The target is a nuclear transport factor 2 family protein from Congregibacter sp.

Target sequence: MSNADSHLEVAKRFLNALNNNDGDEVRAVYHPDATIWHSFHPGGYQSIDDNVKTLNWMHRKLPKLSYNIVRLESLADGYLQQHVLRGEMEDGTAVELYACAICTVKDGRIHKLEEYLDPSQVAALQN

Starting nanobody, numbered sequentially along the chain: QVQLQESGGGLVQPGGSLRLSCAASGLIFSTATLSWYRQAPGKERELVATTGLLPPDTQYADSVKGRFTISRDNAKNTVSLQMNSLKPEDTAVYYCNLAYTSGFRTKQYWGQGTQVTVSS

Modelled complex:
């Protein structure tokens, strides 16, 4: 298995965990000292536990939430993922959140996650 | 043009409480990360509390966990810091900070600060 193949396997494992709201699998895919950063909270890093809590909240807020890949590319030390997070609020309003994530892989786990999206896309969910 | 104005500081006895408030003007408040920093005489400015956009979205300095609570009200364009069980070590100028991402850059805005003094 090439390094590129192993990076994309990590990305797909993580994606599957996110889509299934599988917090235990999310924790297993992260390296224990992973750093998690989002453009909608640029001044801070998110803990792995809080990342799982945010995922749980997102699934409650958006029933049938799914991560839909637009592009997934291996990088020298990780991968780049472009996706659309699609869901539907309780009132039937469709939601699409466009994001790009750059991840570093270490020891077969995500060591660094940097997610870029327009903060206005997530602010609307706070209703 | 973003402007931040803090209020609610003052003199309080150890064990007392204060509530700081920061009023912001500008269209970006609901998409911003909002924070309180403090600076004691002779010390570097330190992060006290921060709040972002998605739960769980708050983080606190270890020295204030369980005593301070940050909250935001997007309808009123305000961020607040409830400070309970105050200690002399909490004496500082407290600053409101607003940060948001525009493109790939983070812009920050600072208030002028409000003095909190905890003493017998």
């Amino acid at each position: 298995m090439s390094n590129a193949d192993s990076h994309l396997e990590v990305a797909k494992r993580f994606l599957n965990a996110l889509n299934n709201n599988d917090g235990d699998e999310v924790r297993a895919v992260y390296h224990p000292d992973a750093t998690i950063w989002h453009s909608f909270h640029p001044g801070g890093y998110q803990s792995i536990d809080d990342n799982v809590k945010t995922l749980n909240w997102m699934h409650r807020k958006l029933p049938k939430l799914s991560y839909n890949i637009v592009r997934l590319e291996s990088l020298a030390d990780g991968y780049l993922q472009q996706h659309v997070l699609r869901g539907e609020m309780e009132d039937g309003t469709a939601v699409e959140l466009y994001a790009c994530a750059i991840c570093t892989v270490k020891d077969g786990r995500i060591h660094k996650l940097e997610e870029y999206l327009d903060p206005s896309q997530v602010a609307a969910l706070q209703n | 043009q973003v402007q931040l104005q803090e209020s609610g500081g003052g003199l309080v006895q150890p064990g007392g409480s204060l509530r700081l408030s920061c009023a912001a003007s500008g269209l970006i408040f609901s998409t911003a990360t909002l924070s309180w920093y403090r600076q004691a005489p002779g010390k570097e400015r330190e992060l006290v509390a921060t709040t972002g956009l998605l739960p769980p979205d708050t983080q606190y300095a270890d020295s204030v966990k369980g005593r301070f609570t940050i909250s935001r009200d997007n309808a009123k364009n305000t961020v607040s810091l409830q400070m309970n069980s105050l200690k002399p070590e909490d004496t500082a100028v407290y600053y409101c900070n607003l940060a948001y991402t525009s493109g790939f850059r983070t812009k920050q805005y600072w208030g002028q600060g409000t003095q909190v003094t905890v003493s017998s």

All structures and binding effects here are predictions from modelled interfaces, not measurements.

## Design 1

Q: The binder's P55, in CDR2, rests against target W57 and hydrogen-bonds through its backbone to target T54. How would you describe the impact of P55G on binding?

A: Negative, the prediction suggests. No reliable binding pose emerges, perhaps because glycine gives up both proline's packing surface and its restraint on the loop. The starting nanobody remains the working design.

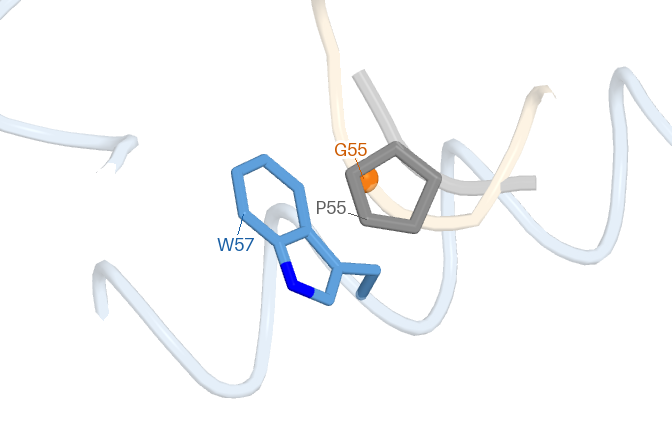
P55G beside target W57, with the old side chain in gray, the new one in orange and the target in blue. These views use one predicted model apiece and draw its polar contacts as dashes; the text counts only contacts that most of the models share.

## Design 2

Q: The binder's G52, in CDR2, only grazes target Q126. Does G52S gain or lose affinity compared with the working design?

A: It loses predicted affinity and is dropped. The variant cannot be placed with confidence. This position may need glycine's small size or backbone freedom.

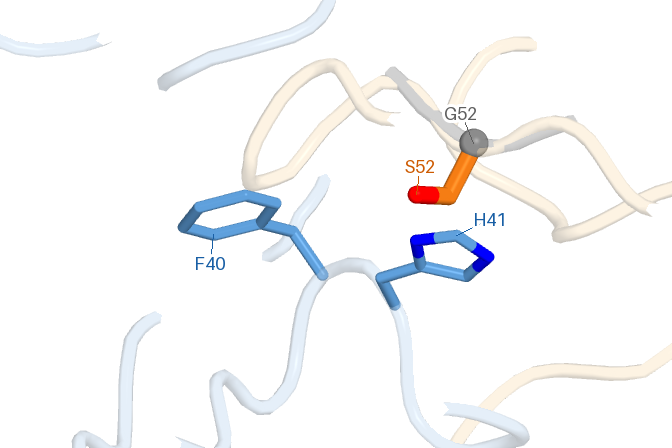
G52S laid onto the earlier design's pose, near target F40 and H41.

## Design 3

Q: The binder's T101, in CDR3, lightly brushes target S39 and P42. Does T101N damage binding?

A: It doesn't; predicted binding improves greatly, and T101N joins the working design. N101 hydrogen-bonds to the backbone of target S39 and H41 and packs against P42. Binder A99 also meets P42, and binder T106 bonds to the backbone of target G43. Asparagine's amide probably reaches backbone groups in this target loop that threonine cannot.

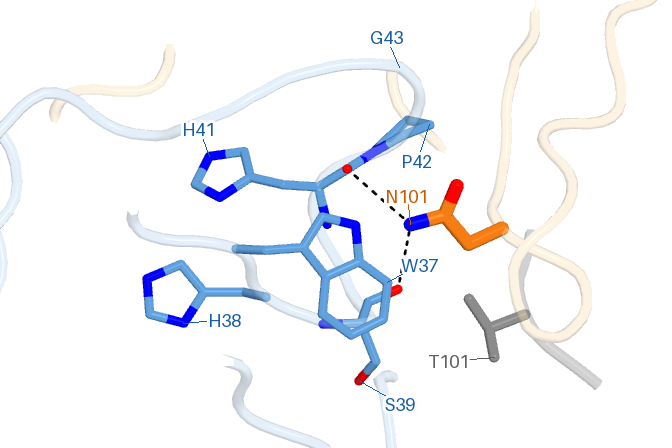
T101N with target W37, H38, S39, H41, P42 and G43.

## Design 4

Q: The binder's A32, in CDR1, has no consistent contact with the target. Is A32Y a help, a hindrance, or neither for binding?

A: A predicted help, so it is kept. Y32 makes no lasting contact either, but the pose shifts. Binder S30 now meets target Q126, and binder T50 and D57 meet target P42. Binder L53, L54 and A99 lose their packing with target F40, T54 and P42, respectively. The benefit seems indirect, perhaps through loop shape.

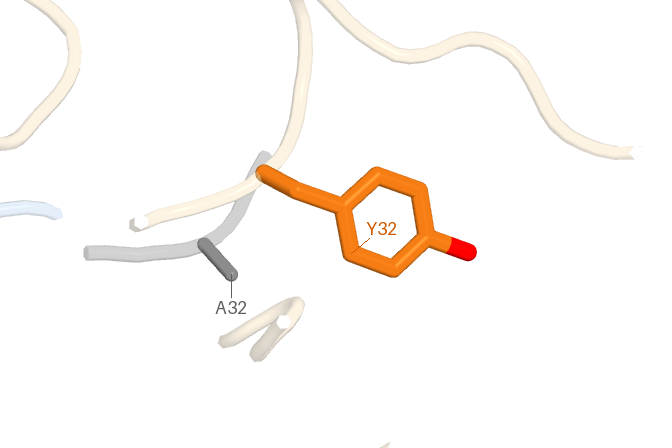
A32Y, with no target residue near enough to draw.

## Design 5

Q: The binder's S30, in CDR1, lies against target Q126. What do you predict S30V does to complex formation?

A: Complex formation is predicted to be strongly disfavoured, and S30 stays. No convincing pose is found. A branched, nonpolar side chain may fit poorly where a small polar one sits.

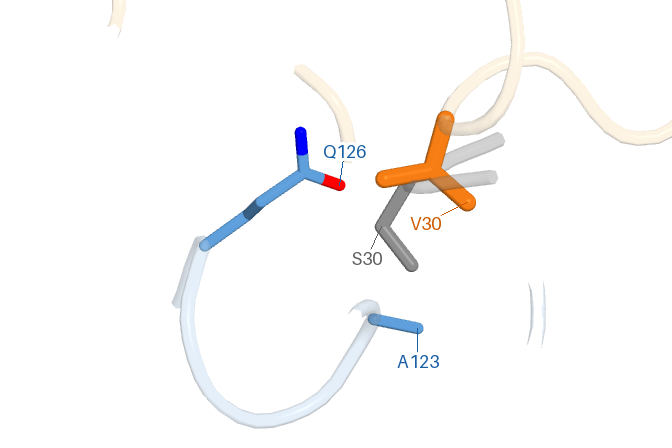
S30V with target A123 and Q126.

## Design 6

Q: The binder's Y100, in CDR3, packs against target P119 and S120 and hydrogen-bonds to D118 and the S120 backbone. Would Y100T bind less well than the working design?

A: Yes, it is expected to bind less well, so Y100 stays. T100 only skims target P42, and the pose shifts, reversing the packing changes that came with A32Y. Threonine is probably too short to reach tyrosine's partners.

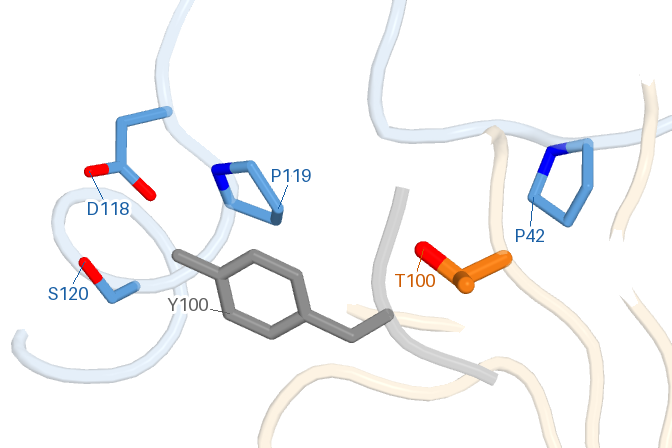
Y100T with target P42, D118, P119 and S120.

## Design 7

Q: The binder's P56, in CDR2, sits against the target's helical residues D50, K53 and T54. How would you describe the impact of P56L?

A: Strongly negative, as modelled, and the edit is discarded. The variant has no dependable pose. Leucine may remove proline's rigidity without offering useful contacts to this polar patch in return.

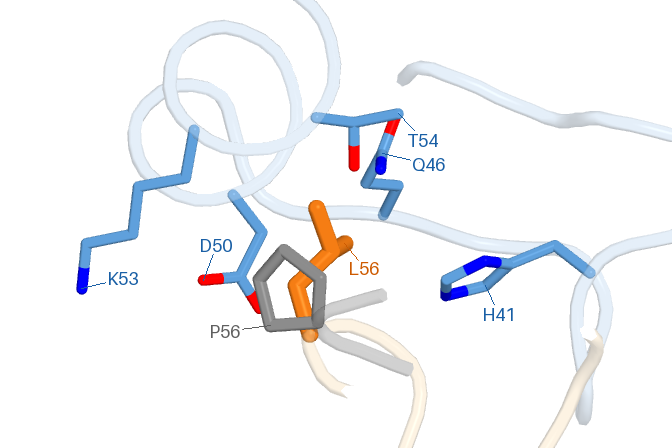
P56L laid onto the earlier design's pose, with target H41, Q46, D50, K53 and T54.

## Design 8

Q: The binder's A99, in CDR3, now makes no stable target contact. Does A99V gain or lose affinity?

A: It gains predicted affinity and is carried forward. V99 has no steady contact either, but binder S102 gains a backbone hydrogen bond to target S39. Binder Q59 loses its bond to the target P42 backbone, and binder Y100 lets go of target S120. These contacts do not clearly explain the gain; valine may brace CDR3.

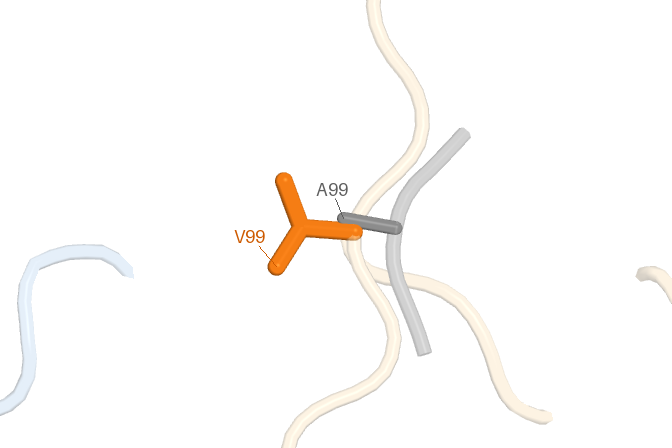
A99V, with no target residue close enough to show.

## Design 9

Q: The binder's Y100 still hydrogen-bonds to target D118 and leans on P119. Does Y100K damage binding?

A: It does; predicted binding suffers badly, and tyrosine is retained. K100 touches target P119 but, despite its positive charge, forms no bond to D118. Binder S102 loses its bond to target S39, while binder L53 regains target F40. Together with Y100T, this suggests that tyrosine's rigid ring and far-reaching hydroxyl suit the site.

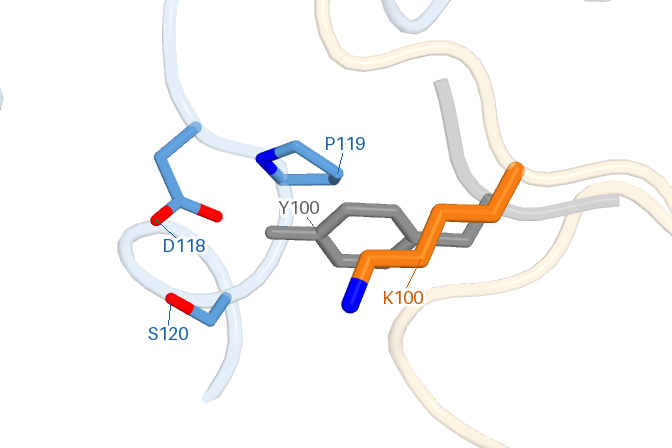
Y100K with target D118, P119 and S120.

## Design 10

Q: The binder's T33, in CDR1, packs against target P42. What is your verdict on T33A: a help, a hindrance, or neither?

A: Neither, really, in the prediction, so the working design keeps T33. A33 makes only faint contact with target P42, suggesting that threonine's packing there contributes little.

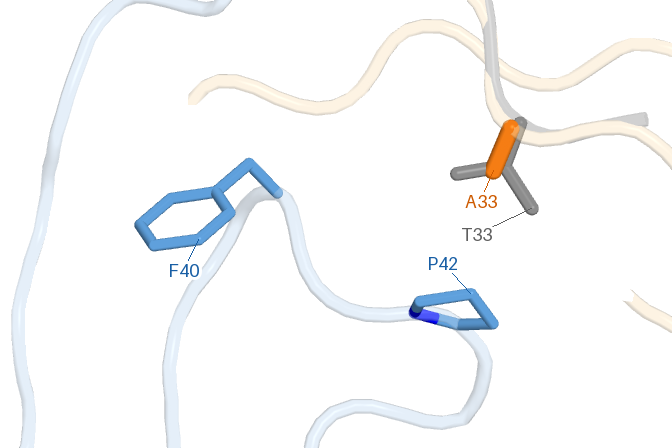
T33A with target F40 and P42.

## Design 11

Q: The binder's P56 now contacts target D50 and K53. What outcome do you predict for complex formation with P56D?

A: It is predicted to be heavily disfavoured, and the edit is set aside. No trustworthy pose appears. Aspartate could in principle pair with target K53, but repulsion from D50 or a looser loop may outweigh that.

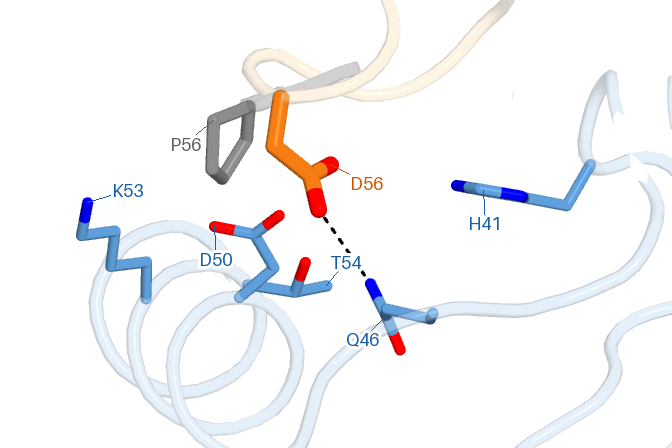
P56D with target H41, Q46, D50, K53 and T54.

## Design 12

Q: The binder's T31, in CDR1, rests on target P119 and S120. Would T31L bind less well than the working design?

A: Yes, far less well by prediction, so T31 stays. L31 keeps target S120 but loses P119, and binder D57 parts from target P42. Leucine's shape may fit poorly against this helix.

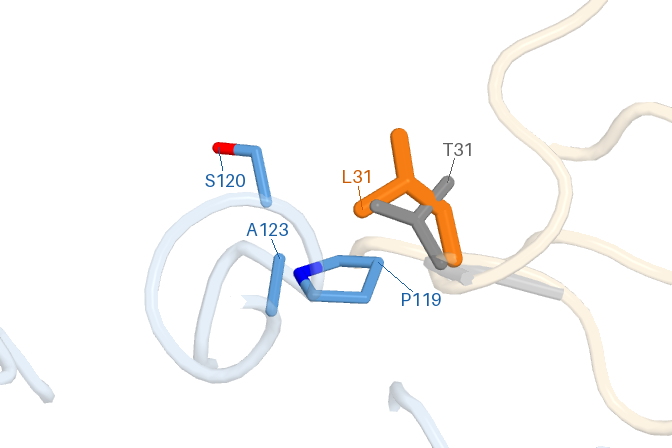
T31L with target P119, S120 and A123.

## Design 13

Q: The binder's P55 retains its backbone bond to target T54 and its packing with W57. What impact does P55G have in the current working design?

A: A strongly negative one is predicted, and proline stays. G55 scarcely reaches target W57. Binder P56 moves from target D50 and K53 onto W57, and binder Y100 loses its bond to target D118. New contacts, from binder S30 to target Q126 and binder D57 to target H41, apparently cannot compensate. Proline probably holds CDR2 in register.

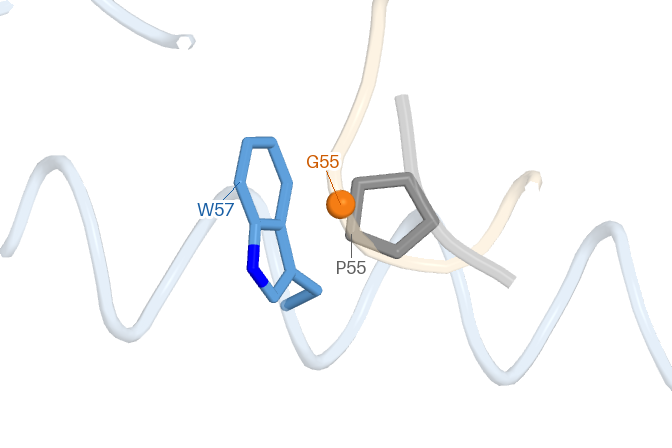
P55G next to target W57.

## Design 14

Q: The binder's P56 lies against target D50 and K53. Does P56Y gain or lose affinity?

A: It gains computed affinity and enters the working design. Y56 keeps both contacts and adds a backbone hydrogen bond to target Q46. Binder T33 and T50 now pack against target H41, with T50 also hydrogen-bonding to it. Binder T33 and D57 leave target P42, and binder L54 leaves target F40. Unlike leucine or aspartate, a flat, uncharged ring with a polar tip may lie comfortably along this charged helix.

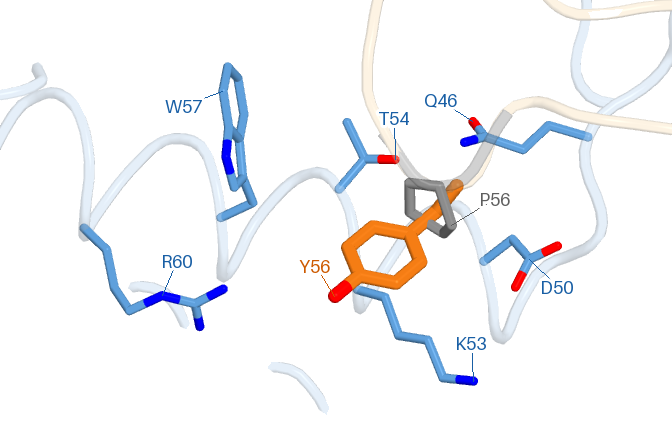
P56Y with target Q46, D50, K53, T54, W57 and R60.

## Design 15

Q: The binder's T33 now packs against target H41 and hydrogen-bonds to the F40 backbone. Does T33S damage binding?

A: It doesn't; modelled binding improves, and the edit is kept. S33 still touches target H41 but lacks the bond to F40, so the contacts do not explain the gain.

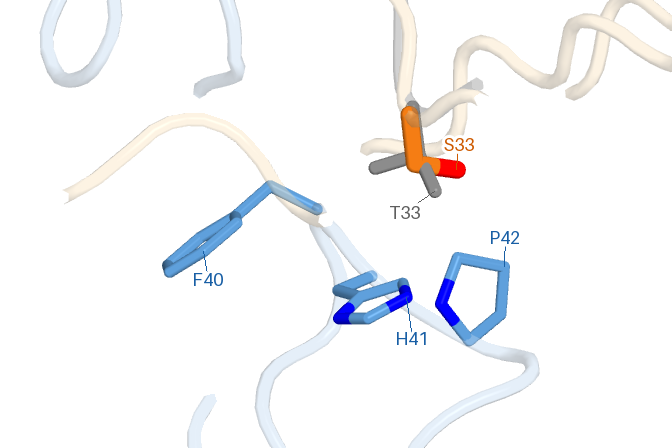
T33S with target F40, H41 and P42.

## Design 16

Q: The binder's S30 now just brushes target A123. Is S30L a help, a hindrance, or neither?

A: A large predicted hindrance, so serine remains. L30 takes over target P119 and S120 from binder T31 as the pose shifts. Binder S33 trades target H41 for a bond to the G43 backbone, while binder L54 and Y100 pick up target F40 and W37, respectively. As with valine, nonpolar bulk here seems to upset how the binder sits.

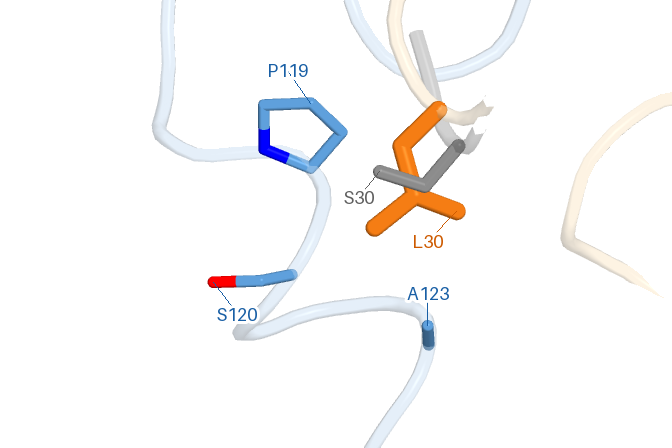
S30L with target P119, S120 and A123, the old binder laid onto the new pose.

## Design 17

Q: The binder's T31 packs against target P119 and S120. What do you predict T31Y does to complex formation?

A: It is predicted to leave it about unchanged, and T31 stays. Y31 touches target S120 and A123 but not P119, which binder S102 also loses. The A123 contact, which leucine lacks, may offset those losses.

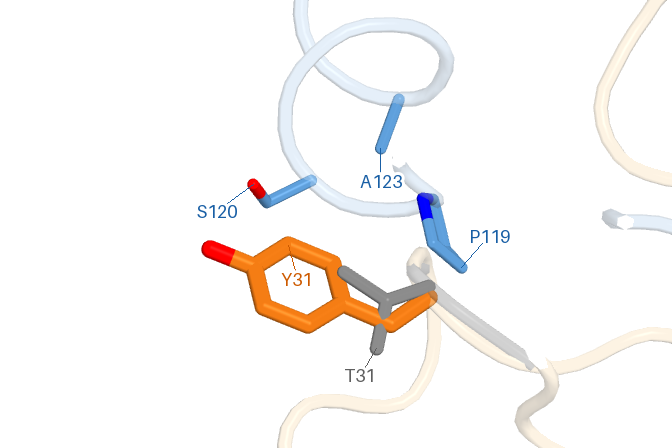
T31Y with target P119, S120 and A123.

## What this target wants

The best design carries A32Y, T33S, P56Y, A99V and T101N, and is predicted to bind far better than the start, with a confidently modelled interface.

Final sequence: QVQLQESGGGLVQPGGSLRLSCAASGLIFSTYSLSWYRQAPGKERELVATTGLLPYDTQYADSVKGRFTISRDNAKNTVSLQMNSLKPEDTAVYYCNLVYNSGFRTKQYWGQGTQVTVSS

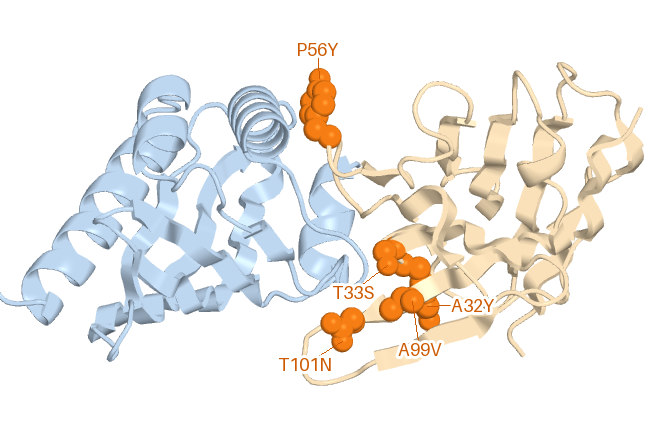
The final complex, with the target in pale blue, the binder in pale orange and side chains that differ from the start as orange spheres.

Along the target's loop from S39 to Q46, the predictions favor hydrogen-bonding partners. Binder N101 and Q59 bond to its backbone, while binder T50, G52 and D57 bond to target H41, with a small serine at binder position 33 alongside.

Against the target's helices, they favor nonpolar and ring-shaped side chains: binder L53 and L54 around target V122, P55 on target W57, Y56 along target D50 and K53, and Y100 with T31 on target P119. Tyrosine at binder position 32 and valine at 99 appear to help indirectly, although V99 touches target P42 in the final model.

On the binder, the predictions argue against valine or leucine at 30, leucine at 31, serine at 52, glycine at 55, leucine or aspartate at 56, and threonine or lysine at 100.